# Nanobody designs against a JAB domain-containing protein

A tryptophan in a loop just past a helix marks the site these designs addressed on a JAB domain-containing protein from Alphaproteobacteria. All structures were predicted, and every effect on binding was a computational judgement of the modelled interface, not a measurement.

Target sequence: MQPLIDLYLEGHTVERCGFIFRDGSIVEIDNVHSEPERGFRMDPKQILEHVDNPDLVGTWHTHPGGDPNLSQEDYAGFLSWPHLEHHIVGELRGTPTVESFVIDNGLVLKK

Starting nanobody (VHH) sequence: QVQLQESGGGLVQPGGSLRLSCAASGSLFNLIYLGWYRQDPGKGRELVALIFRKGTLVYAGSVKGRFTISRDNAKNTVYLEMSSLKPEDTAVYYCNAELLDDDVGPQPFWGQGTQVTVSS

Here is the predicted structure of the unmutated complex.
Amino acid sequence: MQPLIDLYLEGHTVERCGFIFRDGSIVEIDNVHSEPERGFRMDPKQILEHVDNPDLVGTWHTHPGGDPNLSQEDYAGFLSWPHLEHHIVGELRGTPTVESFVIDNGLVLKK
Amino acid sequence: QVQLQESGGGLVQPGGSLRLSCAASGSLFNLIYLGWYRQDPGKGRELVALIFRKGTLVYAGSVKGRFTISRDNAKNTVYLEMSSLKPEDTAVYYCNAELLDDDVGPQPFWGQGTQVTVSS
Repeated sequence: MQPLIDLYLEGHTVERCGFIFRDGSIVEIDNVHSEPERGFRMDPKQILEHVDNPDLVGTWHTHPGGDPNLSQEDYAGFLSWPHLEHHIVGELRGTPTVESFVIDNGLVLKK
Repeated sequence: QVQLQESGGGLVQPGGSLRLSCAASGSLFNLIYLGWYRQDPGKGRELVALIFRKGTLVYAGSVKGRFTISRDNAKNTVYLEMSSLKPEDTAVYYCNAELLDDDVGPQPFWGQGTQVTVSS
């Protein structure tokens, strides 16, 4: 998860988001949310470029200045990608931290 | 407003086979995937299999090798071929479509469900 920590440390005020692949590489997708400092929505055209890639293994997004805990909106969004791992990058006591989640039996569970 | 109608459920003995069908009507514009979920009473819906718009297939580990998902684009129909059925496959099976809405992102659509019962 170091690439996500490095991305977080670049500094930002809006949520950033994207995909992660089997080789560990990440792709950033534009956040087109109307209030991007408080939520994220991946650009639909960019989503469609990646959804069929068999090496796609996860999603990621950031909580700038916030903890990496699962919000209700995050919970609902993760359920649309039941086969992927989901990663939130935030801060615990000022330390950049990645929390990872999976879908099991219809529930979003911390890994 | 896509509409999904399942068929093909029923009662089958362990080791048996069933084929579920799901007919989709309405627009599949911006389809992400079509697929099948199943649900035991009192639990959430569990992923069974997905077929993505360009053909990538995903299976739950518990069904891999026994179930096959396929799609007939001409009929807008998705199928689930189930073989080597076990009592733990007993569930209501739901057809699912995920379409990408330009304003709100991924949006799920569900059929009414079809019962599959595997009983000795």

Numbering runs sequentially along each chain, with no antibody scheme. At the start, the binder's CDR1 lay against target Val51, Ser80 and Trp81, while CDR2 met target Leu48, Val51, Asp52 and His83. CDR3 reached target Arg41, the helical patch of Pro44, Ile47 and Leu48, and also Ser80 and Trp81. Each design was made from the running best and compared with it.

## p.Leu100His

Predicted engagement of the target by the p.Leu100His variant waned sharply. The binder's Leu100, in CDR3, had packed against target Pro44, Ile47 and Leu48, but with histidine the complex could not be placed reliably. A rigid, polar ring probably suited this hydrophobic patch poorly. The starting design remained the running best.

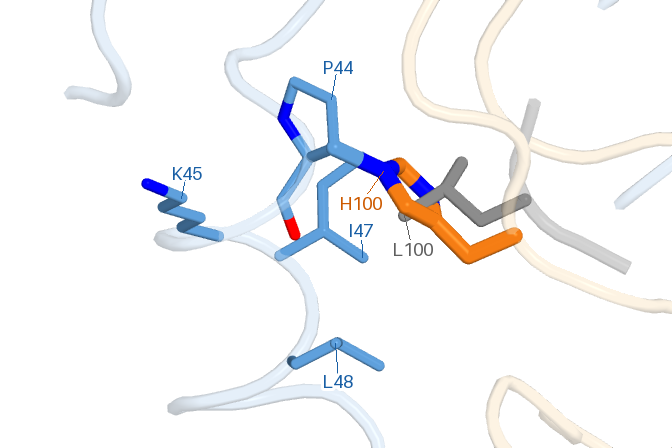
The p.Leu100His replacement beside target Pro44, Lys45, Ile47 and Leu48, with the old side chain gray, the new one orange and target residues blue. Dashes in these pictures mark polar contacts in a single prediction; the text goes by what most predictions agree on, which may be fewer bonds.

## p.Phe29Ala/p.Val104Phe

When p.Phe29Ala/p.Val104Phe went into the binder, predicted affinity rose. Position 29 in CDR1 had no lasting contact with the target in either form, and position 104 in CDR3 only grazed target Arg41 before and after. The contacts did not explain the gain, and neither replacement could be credited alone. Both were carried forward in the new running best.

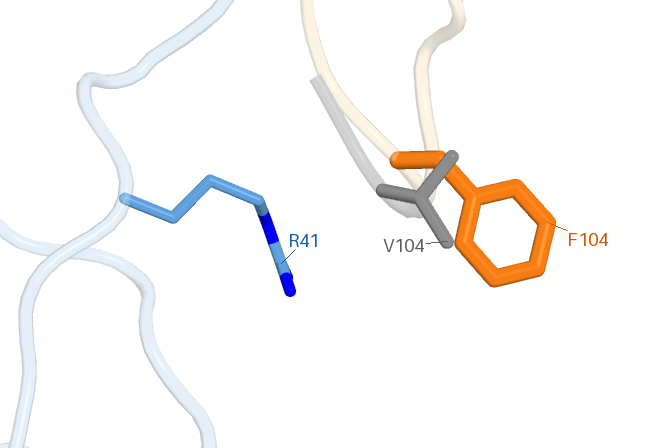
The p.Val104Phe replacement near target Arg41.

## p.Tyr33Trp/p.Arg53Thr

Given p.Tyr33Trp/p.Arg53Thr, the model expected greatly diminished binding. In CDR1, Tyr33 had hydrogen-bonded to the backbone of target Ser80; tryptophan, which lacks the hydroxyl, lay against target Trp81, Pro82 and His83 instead. In CDR2, Arg53 had rested on target Leu48 and made a backbone hydrogen bond to target Asp52, whereas threonine merely brushed Asp52.

Binder Phe52 gained contact with target Asp52, but binder Ile32 left target Trp81 and binder Glu98 lost its bond to target Ser80. The new packing apparently could not offset these losses. Neither replacement was kept.

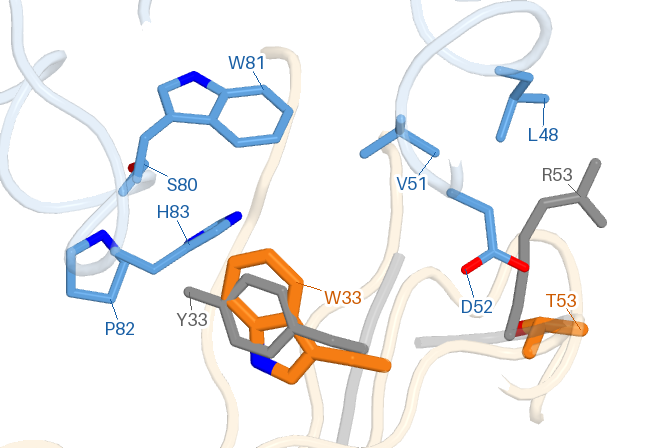
The p.Tyr33Trp/p.Arg53Thr replacements with target Leu48, Val51, Asp52, Ser80, Trp81, Pro82 and His83.

## p.Asp103Pro

Modelled engagement by the p.Asp103Pro variant dropped steeply. The backbone of binder Asp103 had hydrogen-bonded to target Arg41, and the proline variant gave no dependable pose. Proline lacks an amide hydrogen and restricts the backbone, so it may have denied CDR3 the shape this bond required. Asp103 stayed.

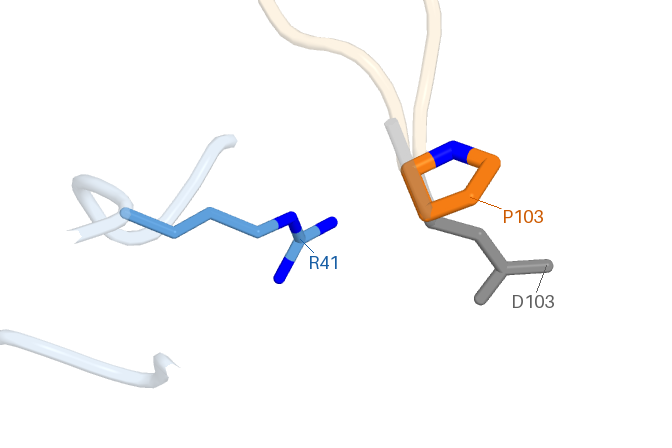
The p.Asp103Pro replacement next to target Arg41.

## p.Lys54Leu

Putting p.Lys54Leu into the binder raised its predicted affinity. Both side chains at this CDR2 position packed on target Asp52, and the backbone hydrogen bond to that residue survived. Lysine might seem the natural partner for an aspartate, but it had formed no salt bridge. Leucine perhaps supplied the same packing with less flexibility and no charge to desolvate, though the unchanged contacts could not confirm this. The design became the running best.

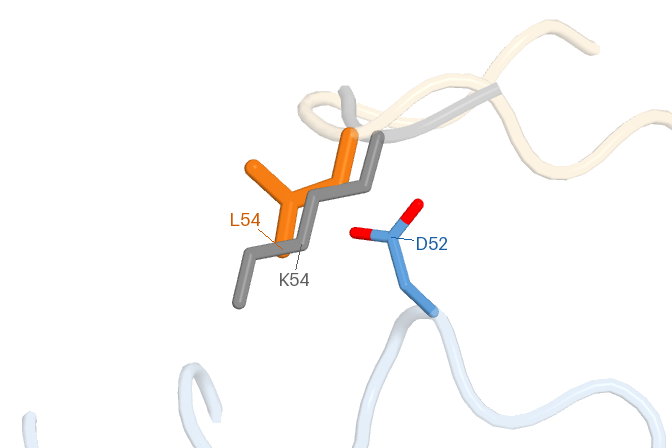
The p.Lys54Leu replacement beside target Asp52.

## p.Leu54Tyr/p.Pro106Leu

With p.Leu54Tyr/p.Pro106Leu, expected binding was much poorer. Binder Tyr54 kept the backbone bond and packing at target Asp52, and Leu106 in CDR3 lay on target Ser80 and Trp81 as proline had. Only the contact of binder Thr56 with target Pro54 disappeared, which hardly explained so large a fall. Losing proline may have loosened CDR3, but the tyrosine could also have contributed. The pair was dropped.

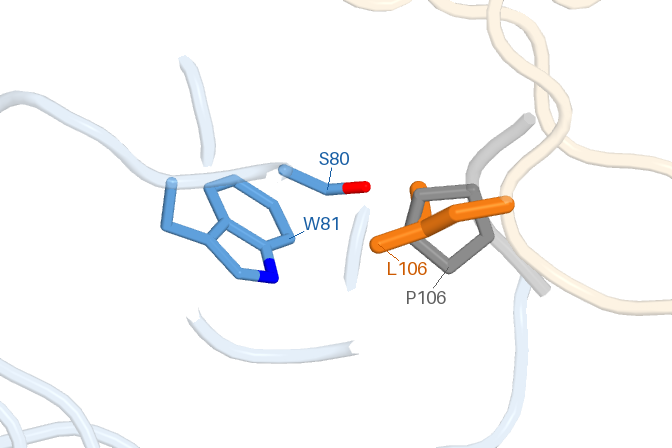
The p.Pro106Leu replacement with target Ser80 and Trp81.

## p.Leu31Tyr/p.Thr56Tyr

Engagement by the p.Leu31Tyr/p.Thr56Tyr variant was predicted to weaken greatly. Position 31 in CDR1 lost only a glancing contact with target Leu48. In CDR2, Thr56 had hydrogen-bonded to both the backbone and side chain of target Asp52 while packing on it and on target Pro54; tyrosine retained only the Pro54 contact. Threonine holds its hydroxyl close to the backbone and tyrosine holds it far away, which plausibly mattered here, although the replacements were not separated. The running best was unchanged.

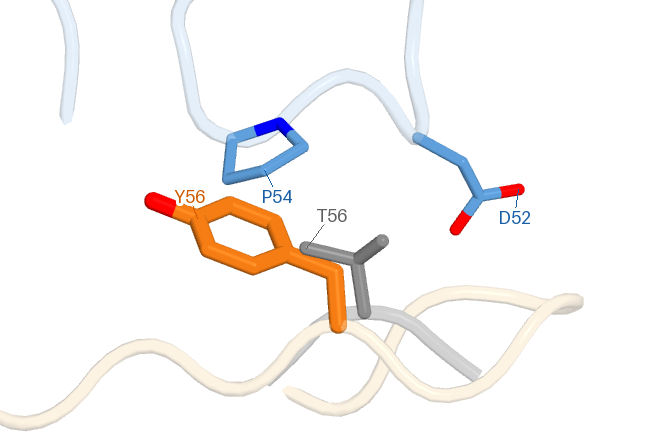
The p.Thr56Tyr replacement near target Asp52 and Pro54.

## p.Phe52Gly

Once p.Phe52Gly was introduced, computed affinity fell a long way. The ring of binder Phe52, in CDR2, had packed against target Val51 and His83, whereas glycine scarcely reached target Asp52. Binder Thr56 also lost hydrogen bonds to Asp52, suggesting that the ring both filled space and positioned the rest of its loop. Phe52 was retained.

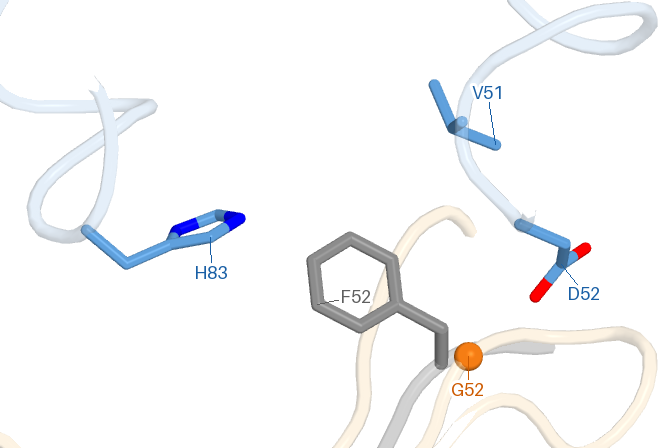
The p.Phe52Gly replacement among target Val51, Asp52 and His83.

## p.Phe52Leu

Given p.Phe52Leu, the model anticipated far weaker binding. Leucine still met target His83 but no longer reached target Val51. Binder Tyr33 picked up packing on target Pro82 and His83, while binder Gly55 and Thr56 lost their backbone bonds to target Asp52, and Thr56 its packing there. Hydrophobicity alone seemed insufficient: the position appeared to need the reach and flat face of the ring. The replacement was discarded.

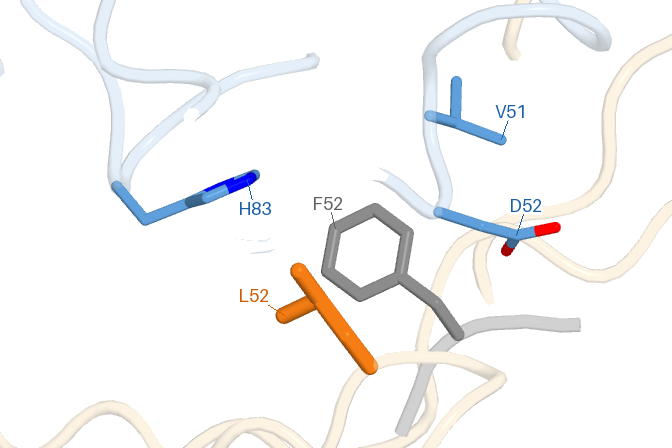
The p.Phe52Leu replacement among target Val51, Asp52 and His83.

## p.Asn30Ser/p.Phe104Met

Predicted engagement by the p.Asn30Ser/p.Phe104Met variant persisted essentially unchanged. In CDR1, serine gave up the faint contact of Asn30 with target Leu48, while binder Met104 skimmed target Arg41 much as phenylalanine had. Both positions lay at the rim of the interface, which probably explained the tolerance. With no gain, the running best stood.

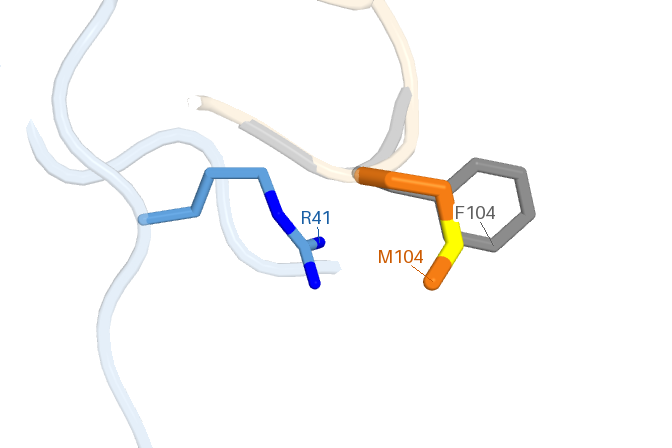
The p.Phe104Met replacement near target Arg41.

## p.Leu50Ala

When p.Leu50Ala was put into the binder, predicted affinity fell sharply. Leu50 in CDR2 had packed on target His83, and alanine made no persistent contact. Binder Thr56 also came away from target Pro54. The shorter side chain likely left a gap beside the histidine and gave CDR2 less support. Leu50 stayed.

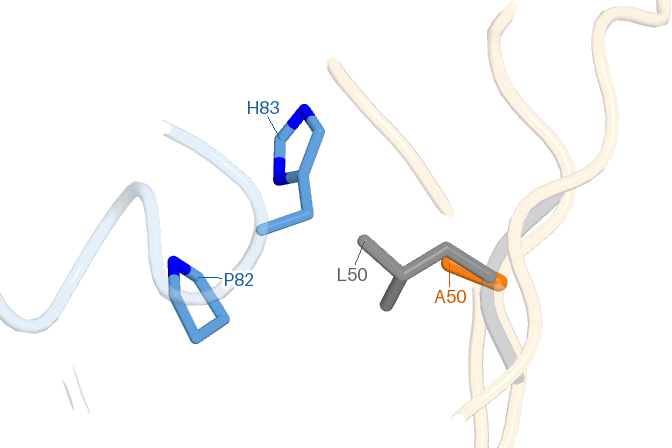
The p.Leu50Ala replacement beside target Pro82 and His83.

## p.Leu100Phe

For p.Leu100Phe, the model expected severely diminished binding. The packing of binder Leu100 on target Pro44, Ile47 and Leu48 gave way to a complex with no trustworthy arrangement. Phenylalanine is hydrophobic, yet it fared as histidine had, pointing to the bulk or shape of a ring as the likelier problem than polarity alone. The replacement was not kept.

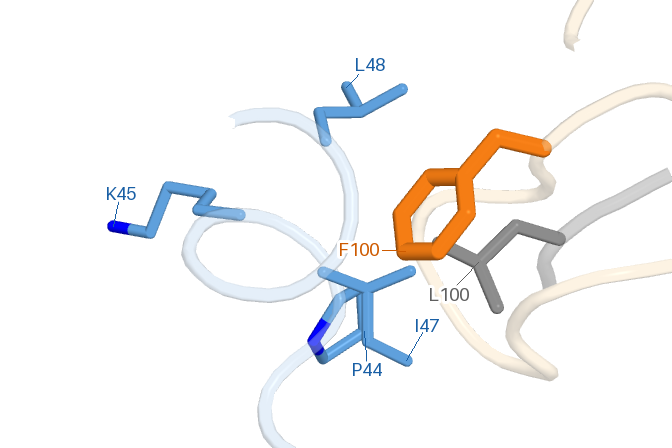
The p.Leu100Phe replacement beside target Pro44, Lys45, Ile47 and Leu48.

## p.Leu54Lys/p.Asp103Glu

Computed engagement by the p.Leu54Lys/p.Asp103Glu variant waned. Binder position 54 kept its backbone bond and packing at target Asp52, and binder Glu103 kept the backbone bond to target Arg41. Elsewhere, framework Tyr37 left target Pro82, and binder Thr56 lost a hydrogen bond to target Asp52. Restoring lysine undid an earlier gain and might have accounted for the decline, leaving the effect of glutamate unresolved. Neither was carried forward.

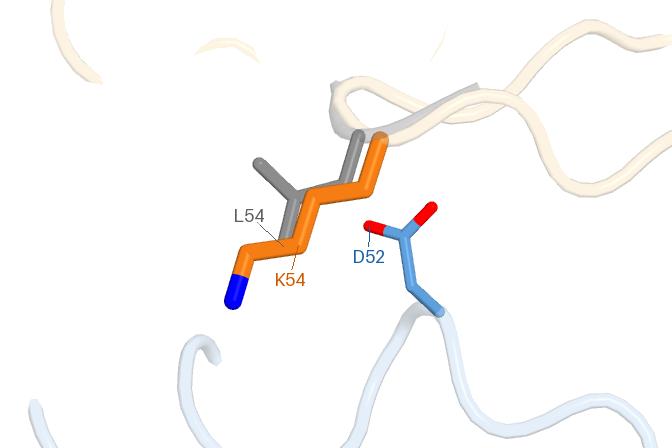
The p.Leu54Lys replacement beside target Asp52.

## p.Pro106Gly

Placing p.Pro106Gly in the binder greatly lowered its predicted affinity. Proline had rested on target Ser80 and Trp81, whereas glycine made only slight contact with Ser80, and binder Thr56 lost a hydrogen bond to target Asp52. Glycine removes both packing surface and backbone restraint. The earlier design containing Leu106 had kept the packing and still fared badly, so restraint may have been important. Pro106 remained.

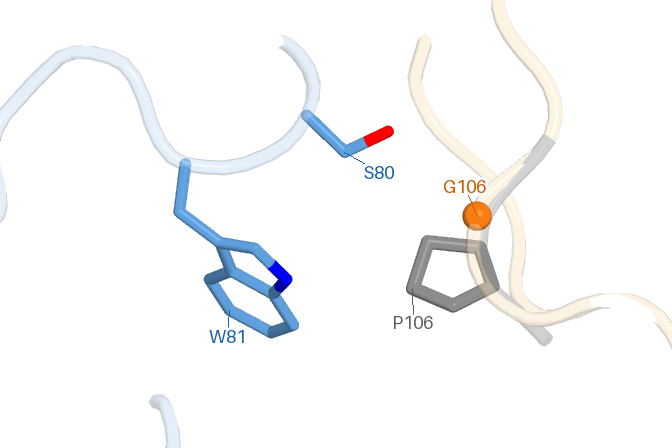
The p.Pro106Gly replacement with target Ser80 and Trp81.

## p.Phe52Leu/p.Glu98Ser

Given p.Phe52Leu/p.Glu98Ser, expected binding was much reduced. Binder Leu52 lost target Val51 and hardly met target His83. In CDR3, Glu98 had packed on and hydrogen-bonded to target Ser80, but serine held no stable contact.

Binder Tyr33 traded its bond to the Ser80 backbone for packing on target Pro82. Binder Arg53 gained a salt bridge with target Asp52, while binder Gly55 and Thr56 lost their backbone bonds to it. Since p.Phe52Leu alone had caused a large predicted loss, the serine's share was unclear. Both were dropped.

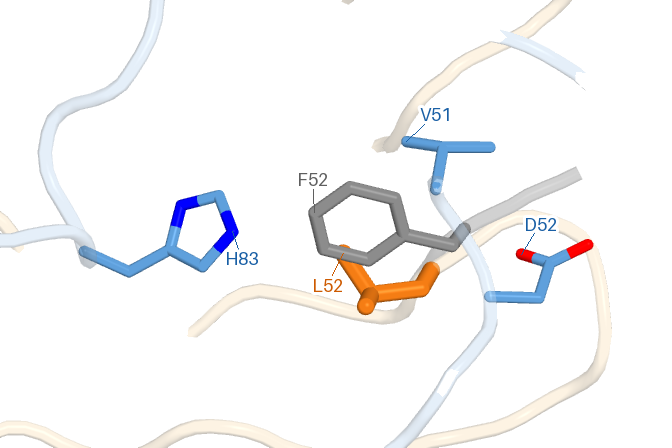
The p.Phe52Leu replacement among target Val51, Asp52 and His83.

## p.Leu50Ala/p.Thr56Gly

Predicted engagement by the p.Leu50Ala/p.Thr56Gly variant declined steeply, and no convincing pose emerged. The pair removed the binder side chain that had packed on target His83 and the hydroxyl that had bonded to target Asp52, probably undermining CDR2 on both sides. Alanine at 50 had already been costly alone, so the glycine's effect could not be isolated. The running best was retained.

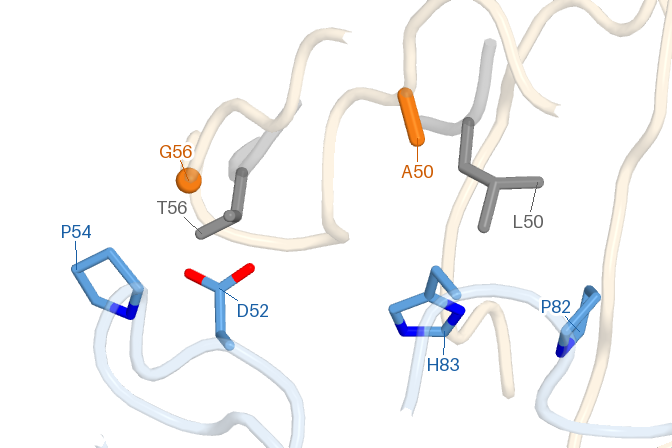
The p.Leu50Ala/p.Thr56Gly replacements with target Asp52, Pro54, Pro82 and His83.

## p.Glu98Leu/p.Leu100Val

When p.Glu98Leu/p.Leu100Val went into the binder, predicted affinity rose. Binder Leu98 gave up the hydrogen bond to target Ser80 but packed on both Ser80 and Trp81. The smaller Val100 stayed on target Pro44 and Leu48 while releasing Ile47.

Binder Ile32 now reached target Ile47, binder Asn30 packed on target Leu48, and binder Arg53 gained a backbone bond to target Asp52, although binder Pro106 left target Ser80. A nonpolar neighbour for the tryptophan and less bulk against the helix may have let the loops settle closer, but neither replacement was tested alone. Both were kept in the new running best.

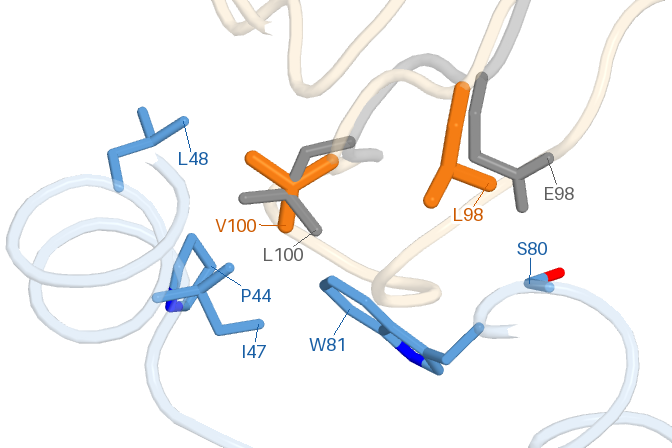
The p.Glu98Leu/p.Leu100Val replacements with target Pro44, Ile47, Leu48, Ser80 and Trp81.

## The best design overall

The best design carried p.Phe29Ala/p.Lys54Leu/p.Glu98Leu/p.Leu100Val/p.Val104Phe. It was predicted to bind far better than the start, and its interface was modelled with confidence.

Final sequence: QVQLQESGGGLVQPGGSLRLSCAASGSLANLIYLGWYRQDPGKGRELVALIFRLGTLVYAGSVKGRFTISRDNAKNTVYLEMSSLKPEDTAVYYCNALLVDDDFGPQPFWGQGTQVTVSS

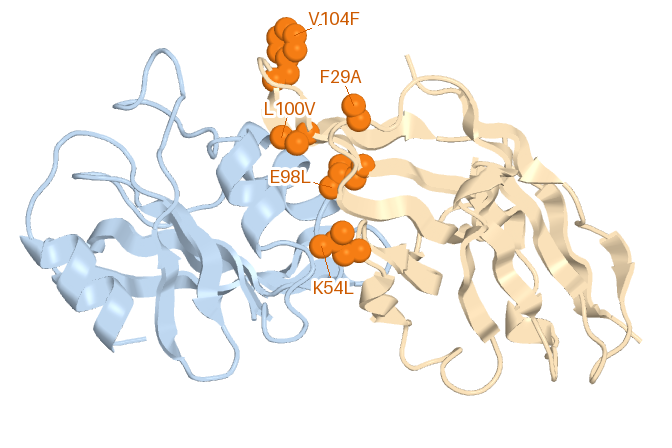
The whole final complex, with the target pale blue, the binder pale orange and side chains that differ from the start as orange spheres.

## What this target wants from a binder

Against the target's Pro44, Ile47 and Leu48 patch, the predictions favored a compact aliphatic side chain at binder position 100 and disfavored rings. Valine there worked together with Leu98, which packed on target Ser80 and Trp81. Binder Ile32 spanned target Ile47, Val51 and Trp81, and the best design kept the hydrogen bond from binder Tyr33 to the Ser80 backbone.

In CDR2, they favored phenylalanine at 52 across target Val51 and His83, and leucine over alanine at 50, although Leu50 was not among the final contacts. Target Asp52 was held by backbone hydrogen bonds from binder residues 53 to 56 and by the small hydroxyl side chain of Thr56. Leucine at 54 was preferred to lysine despite the nearby negative charge.

The predictions also favored proline at binder position 106, which finally lay on target Ile47, and a backbone at 103 able to bond to target Arg41, which argued against proline there. Framework Tyr37 and Leu47 packed on target Pro82, and framework Arg45 shared a backbone bond with target Gly106; these were never varied. Binder positions 29, 30 and 104 appeared more permissive, whereas shrinking the side chains at 50, 52 or 106 brought large predicted losses.